# Reviewing a minibinder against a spider DUF4219 protein

A lone arginine on a loop marks the binding site on the DUF4219 domain-containing protein from Araneus ventricosus. The rest of the site is a helical surface rich in small and branched hydrophobic side chains, together with the loop leading into it.

Target sequence, possibly one domain of the protein: MIIASNIAIEKLSKDNYDSWKLQIEAILVKNDHWNFVTGAERKPEVTGDADADNATVVVKWISDDQKAKADIILSIHPSQLSQIKNCRTSHELWTKLQNIYALKDQREKQRS

Starting design, a helical minibinder of 81 residues: MTPEERRQRRKAAQAVRAIEKVVAPLSINSAITVAEEALEELEAALRRSRRDPRATPGSIYRMELIVEGIRRLIRELKARQ

Structure prediction before any mutation:
Amino acid sequence: MIIASNIAIEKLSKDNYDSWKLQIEAILVKNDHWNFVTGAERKPEVTGDADADNATVVVKWISDDQKAKADIILSIHPSQLSQIKNCRTSHELWTKLQNIYALKDQREKQRS
Amino acid sequence: MTPEERRQRRKAAQAVRAIEKVVAPLSINSAITVAEEALEELEAALRRSRRDPRATPGSIYRMELIVEGIRRLIRELKARQ
Repeated sequence: MIIASNIAIEKLSKDNYDSWKLQIEAILVKNDHWNFVTGAERKPEVTGDADADNATVVVKWISDDQKAKADIILSIHPSQLSQIKNCRTSHELWTKLQNIYALKDQREKQRS
Repeated sequence: MTPEERRQRRKAAQAVRAIEKVVAPLSINSAITVAEEALEELEAALRRSRRDPRATPGSIYRMELIVEGIRRLIRELKARQ
């Protein structure tokens, strides 16, 4: 089902992290991507006796994780993209966004 | 070619074909990204296996063939960019 991809959400900017997070989480859950983003869907390890099944599972995981990452990236305002250049996985991207924007919100609320 | 080598070539070909099917619906840029990351994982696993006394020569041979197959896939994809 692709209904969540048709919902317009405000792209992530400096001032809307909390509302953006709520909306993108709902989209990621609906698209079955949330487990990759939280890290609950772990990257399978290539074993020393790798075969067709093991190699395929790893490649499929990478492909699915890239889809989760793409959903997050498409929800980010272009002005913010430079801060996330080096994230390989959707989990790394999500963690980095929390570090950038949740910490900014904390400092903004605590400023005297 | 020995029967063992022939068996390992068949298994490697199956793995490379399965990988090709996974990346086929992706854009060319996405397919390259996925294939390059998979290559890094397989190359790391191959290095671990070469140091592992429990690894068989056949499994190492198969992994080398899979790595070679993914490298060729990446070259073909980049030629299409």

Every structure and outcome here comes from computational prediction, with nothing measured in a lab. Each mutant is built on the running best, initially the starting design, and ranked against it.

## 1. V23E

Val23, on binder helix 1, only grazes target Val59. Predicted binding after V23E is sharply reduced, and the replacement is dropped. The model finds no reliable placement for the mutant. So light a contact hardly explains the loss, but a carboxylate may be costly to strip of water beside a hydrophobic surface.

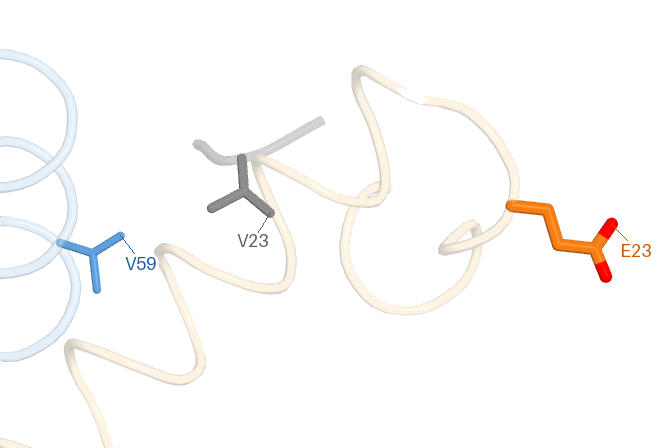
V23E laid onto the earlier design's pose, with the old side chain gray, the new one orange and target Val59 blue. Throughout, dashed lines are the polar contacts of just the one model drawn; the text counts only contacts that most of the models share.

## 2. R62M

Arg62, on binder helix 3, hydrogen bonds to the backbone of target Asp49 and Ala50. The model says R62M leaves the interface about as strong, and the running best stands. Met62 rests against target Asp49, while binder Glu41 loses target Val58 and binder Arg48 loses its bond to target Val46. Either these contacts contribute little or the new packing offsets them.

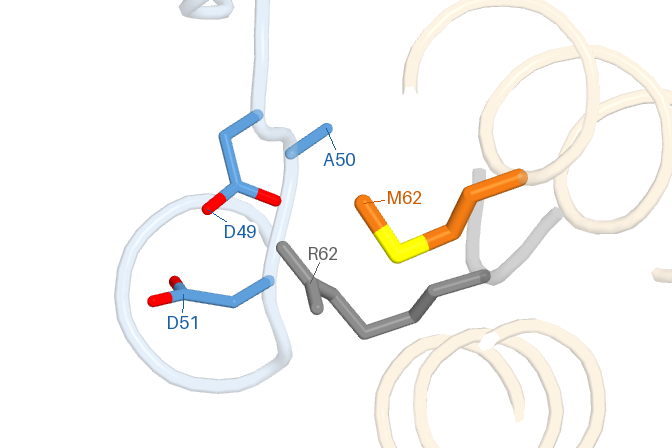
R62M beside target Asp49, Ala50 and Asp51.

## 3. I19N

Ile19, on binder helix 1, lies against target Val59. After I19N, the binder is predicted to bind far more loosely, so isoleucine stays. No dependable pose emerges. Asparagine is smaller and polar, and probably removes hydrophobic cover from the valine while leaving its own amide without a partner.

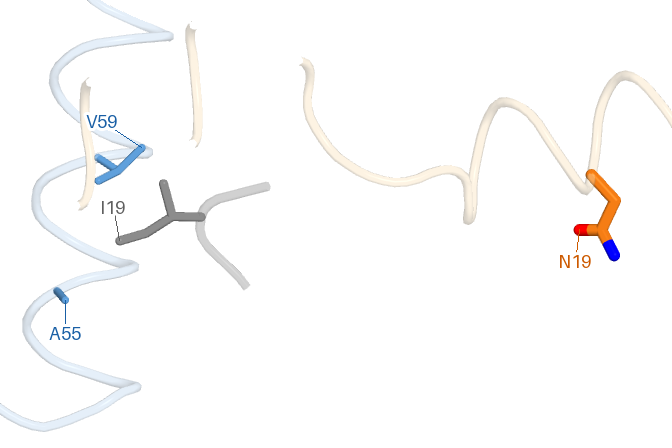
I19N overlaid on the earlier design's pose, with target Ala55 and Val59.

## 4. S59L

Ser59, on binder helix 3, brushes target Gly48 and Asp49. Predicted affinity for S59L is compromised, and the mutant is set aside. Leu59 presses against target Gly48, but binder Glu41 loses its packing with target Lys43. The added bulk may shift how the binder sits against this loop.

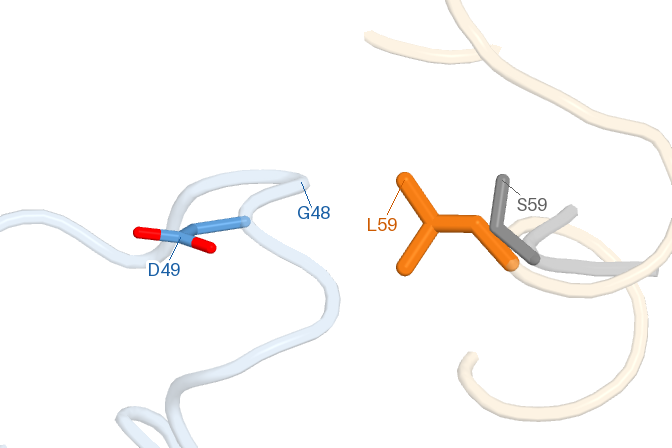
S59L next to target Gly48 and Asp49.

## 5. R62K

This replacement keeps the positive charge of binder Arg62, which bonds to the target backbone at Asp49 and Ala50. Computed binding after R62K is essentially unchanged, and arginine is retained. Lys62 keeps only the bond to Ala50, and binder Ala18 loses touch with target Thr56. Together with R62M, this suggests that arginine's particular bonding pattern is dispensable.

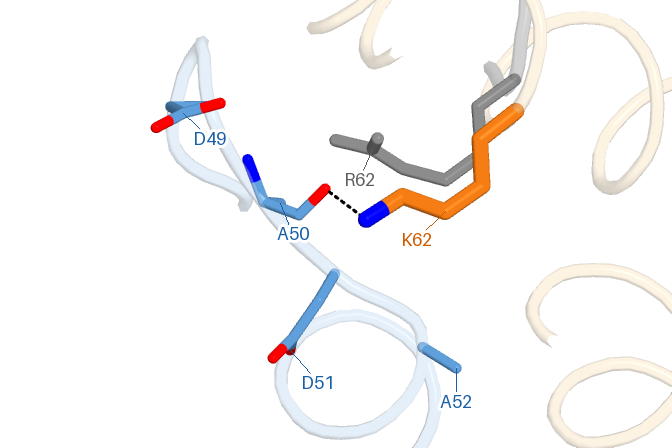
R62K with target Asp49, Ala50, Asp51 and Ala52.

## 6. S49A

Ser49, on binder helix 2, makes glancing contact with target Gly48. The model says S49A neither strengthens nor weakens the interface appreciably, so it is not carried forward. Ala49 is just as peripheral, and binder Val22 loses its contact with target Lys60. The serine hydroxyl appears to add little.

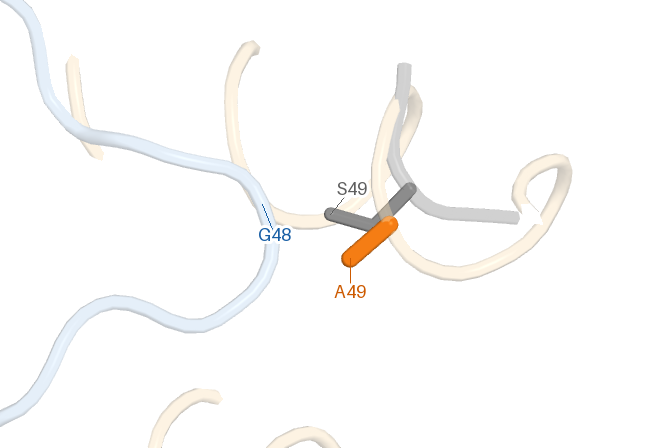
S49A near target Gly48.

## 7. I19M

Binder Ile19, which sits against target Val59, gives way to a longer, unbranched side chain. After I19M, the binder is expected to bind tighter, and this mutant becomes the running best.

Met19 reaches target Ala55 as well as Val59. Binder Ala18 moves from target Thr56 to Ala52, and target Gln66 gains packing from binder Thr33 and a hydrogen bond from binder Glu37, although binder Glu41 loses target Val58. Methionine probably helps by covering more of the helix while keeping the nonpolar character that asparagine lacks.

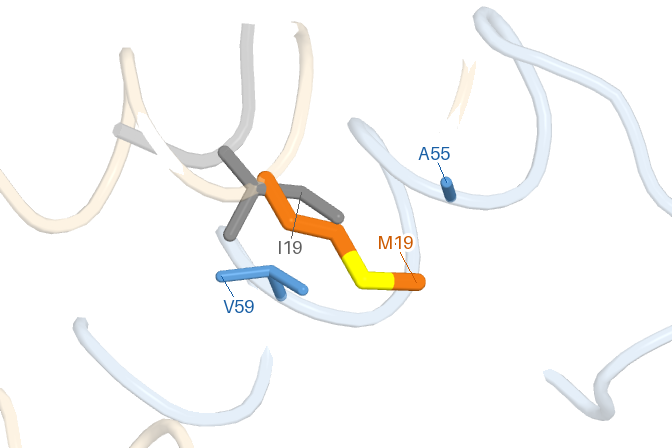
I19M with target Ala55 and Val59.

## 8. V34L

Val34, on binder helix 2, nestles against target Ile62 and Ser63. Modelled affinity for V34L is severely compromised, and valine stays. The mutant cannot be placed with confidence. Leucine is also hydrophobic, so the likely problem is shape: it is longer and branches farther from the backbone.

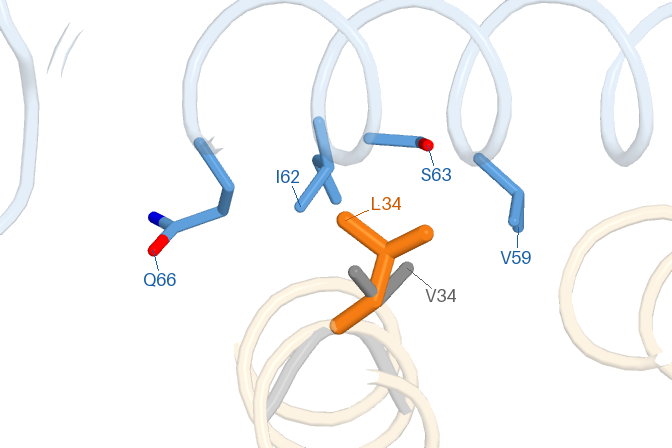
V34L laid onto the earlier design's pose, with target Val59, Ile62, Ser63 and Gln66.

## 9. V34Y

An aromatic residue replaces binder Val34 at its contact with target Ile62 and Ser63. Predicted binding after V34Y is greatly reduced, leaving the running best as it is. Again there is no trustworthy pose. Both larger residues may overfill a spot where the binder and target helices approach closely.

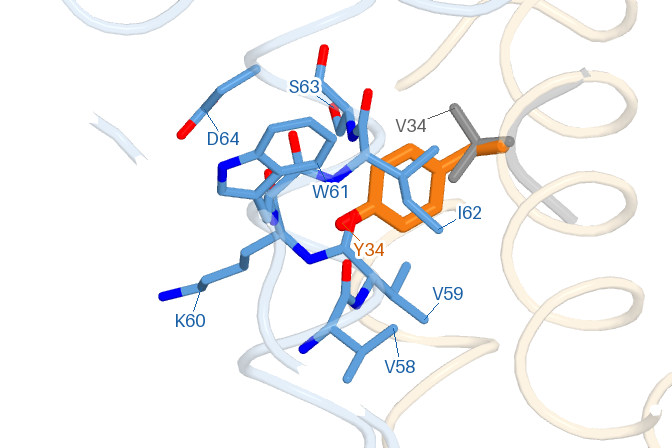
V34Y overlaid on the earlier design's pose, with target residues Val58 through Asp64.

## 10. E37L

Glu37, on binder helix 2, touches target Ile62 and hydrogen bonds to target Gln66. The model says E37L strengthens the interface, and it joins I19M in the running best. Leu37 gives up the hydrogen bond but fits against target Ile62, Gln66 and Arg88. Glutamine and arginine both have hydrocarbon stems, and nonpolar packing here plausibly outweighs a polar bond that must compete with water.

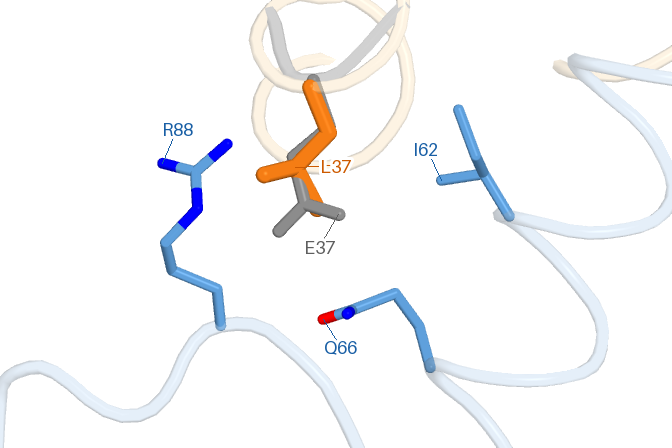
E37L among target Ile62, Gln66 and Arg88.

## 11. L42Q

Leu42, on binder helix 2, leans on Val46 in the target loop. After L42Q, the binder is predicted to hold more loosely, and the replacement is discarded. Gln42 only skims target Val46 and Ala50. Its polar amide seems a poor substitute for leucine's methyl groups against these nonpolar neighbours.

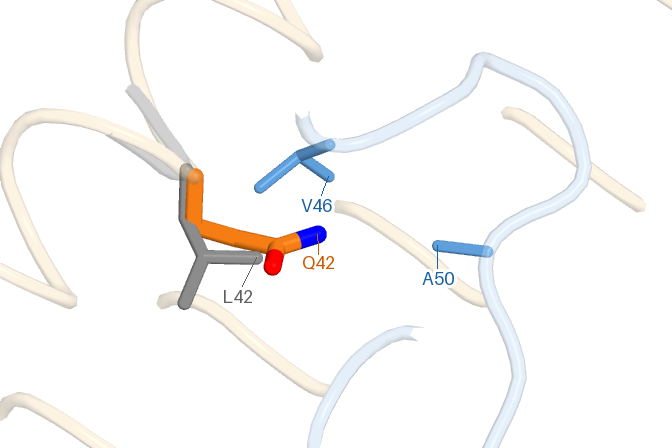
L42Q beside target Val46 and Ala50.

## 12. T56S

The binder's own Thr56 lies in a loop and has no lasting contact with the target. Predicted affinity for T56S is essentially unaltered, and threonine remains. Ser56 does not engage the target either, which probably explains why losing a methyl group matters so little.

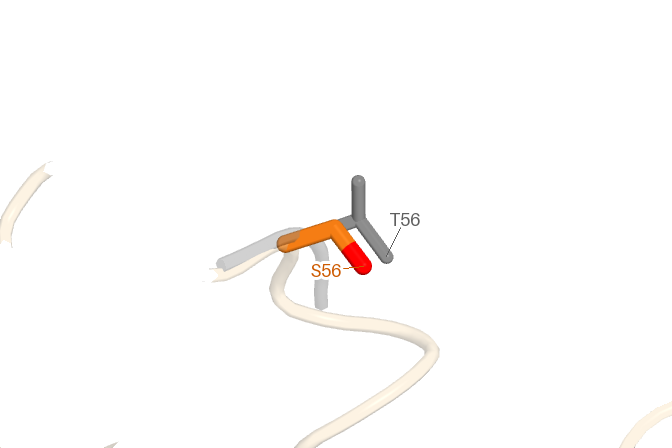
T56S, with no target residue near enough to draw.

## 13. L37R

Binder Leu37 rests among target Ile62, Gln66 and Arg88. Computed binding after L37R is reduced, so leucine is kept. Arg37 still contacts target Ile62 and Arg88 and bonds to the latter's backbone, but it loses Gln66 and brings two positive charges together. Repulsion may outweigh the new bond, though leucine's advantage over glutamate too suggests a broader preference for a nonpolar side chain.

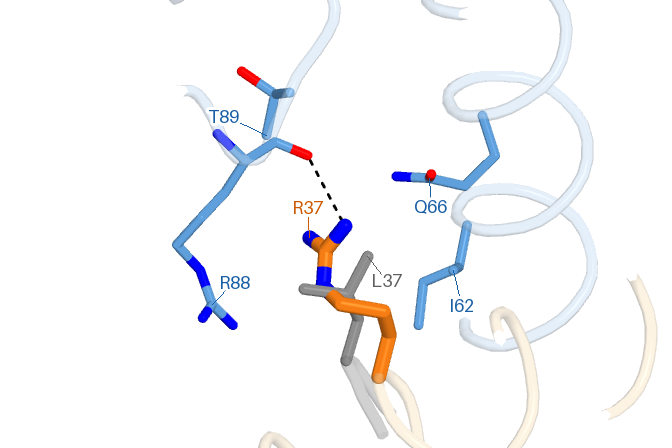
L37R with target Ile62, Gln66, Arg88 and Thr89.

## 14. L42F

Binder Leu42, whose partner is target Val46, is exchanged for an aromatic residue. The model says L42F makes the interface stronger, and it enters the running best. Phe42 spans target Val46 and Ala55, while binder Met63 gains packing against target Val46, Gly48 and Ala50. The ring probably fills space between the target's loop and helix, and may help seat the loop against binder helix 3.

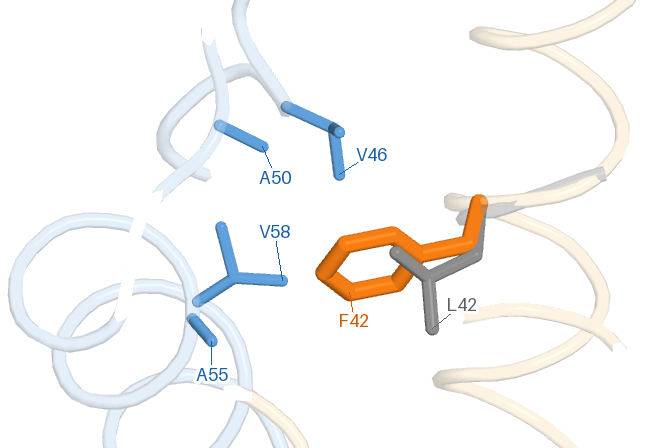
L42F among target Val46, Ala50, Ala55 and Val58.

## 15. F42M

Binder Phe42 bridges target Val46 and Ala55. After F42M, the binder is expected to bind more loosely, so phenylalanine stays. Met42 keeps only Val46, and binder Met63 loses target Val46 and Ala50. Hydrophobicity alone seems insufficient to match phenylalanine, whose broad, rigid ring likely supports the surrounding contacts.

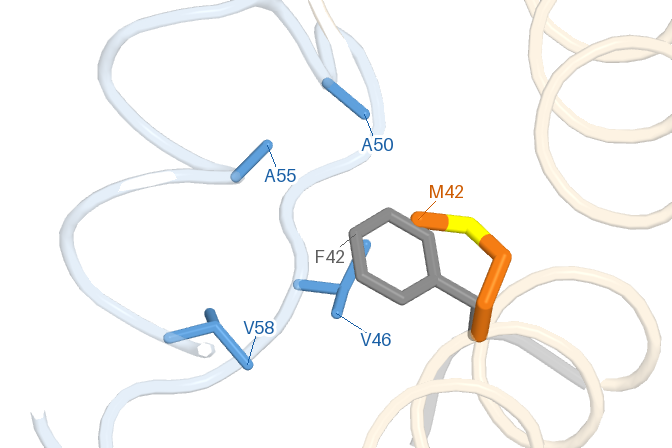
F42M with target Val46, Ala50, Ala55 and Val58.

## 16. T33H

Thr33, on binder helix 2, has only faint contact with target Gln66 in the running best. Modelled affinity for T33H is about the same, and the replacement is not adopted. His33 lies against Gln66 and hydrogen bonds to it, and binder Val22 gains target Thr56. The contacts do not explain why these additions bring no benefit.

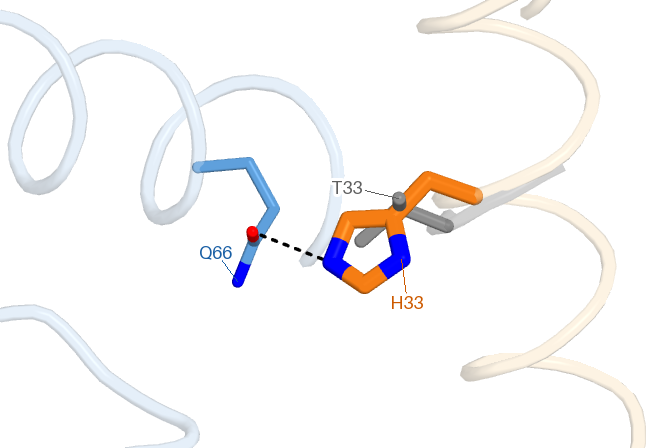
T33H next to target Gln66.

## What this target wants from a binder

The best design overall carries I19M, E37L and L42F. It ranks far above the start, and its interface is predicted with confidence.

Final sequence: MTPEERRQRRKAAQAVRAMEKVVAPLSINSAITVAELALEEFEAALRRSRRDPRATPGSIYRMELIVEGIRRLIRELKARQ

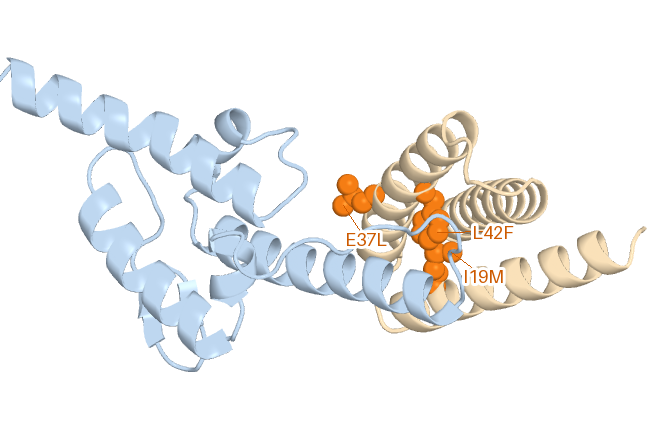
The final complex, with the target pale blue, the binder pale orange and the side chains that differ from the start as orange spheres.

The predictions favor a closely fitted hydrophobic interface carried by binder positions 19, 34, 37 and 42. Position 19 does best with a long nonpolar side chain, methionine, across target Ala55 and Val59. Position 34 suits a compact valine against target Ile62 and Ser63. Position 37 prefers leucine among target Ile62, Gln66 and Arg88, and position 42 a phenylalanine ring between target Val46 and Ala55.

Around this core, binder Glu40 and Glu41 form modelled salt bridges with target Arg88 and Lys43 respectively, though no mutant tests them directly. Binder positions 33, 49, 56 and 62 tolerate the replacements tried without gaining from them.

On the binder, the predictions argue against polar residues at 19 and 42, glutamate at 23, either charge at 37, and extra bulk at 34 or 59. Where a replacement adds a hydrogen bond of its own, predicted binding does not improve, whereas each gain comes with a nonpolar side chain that packs against more of the target.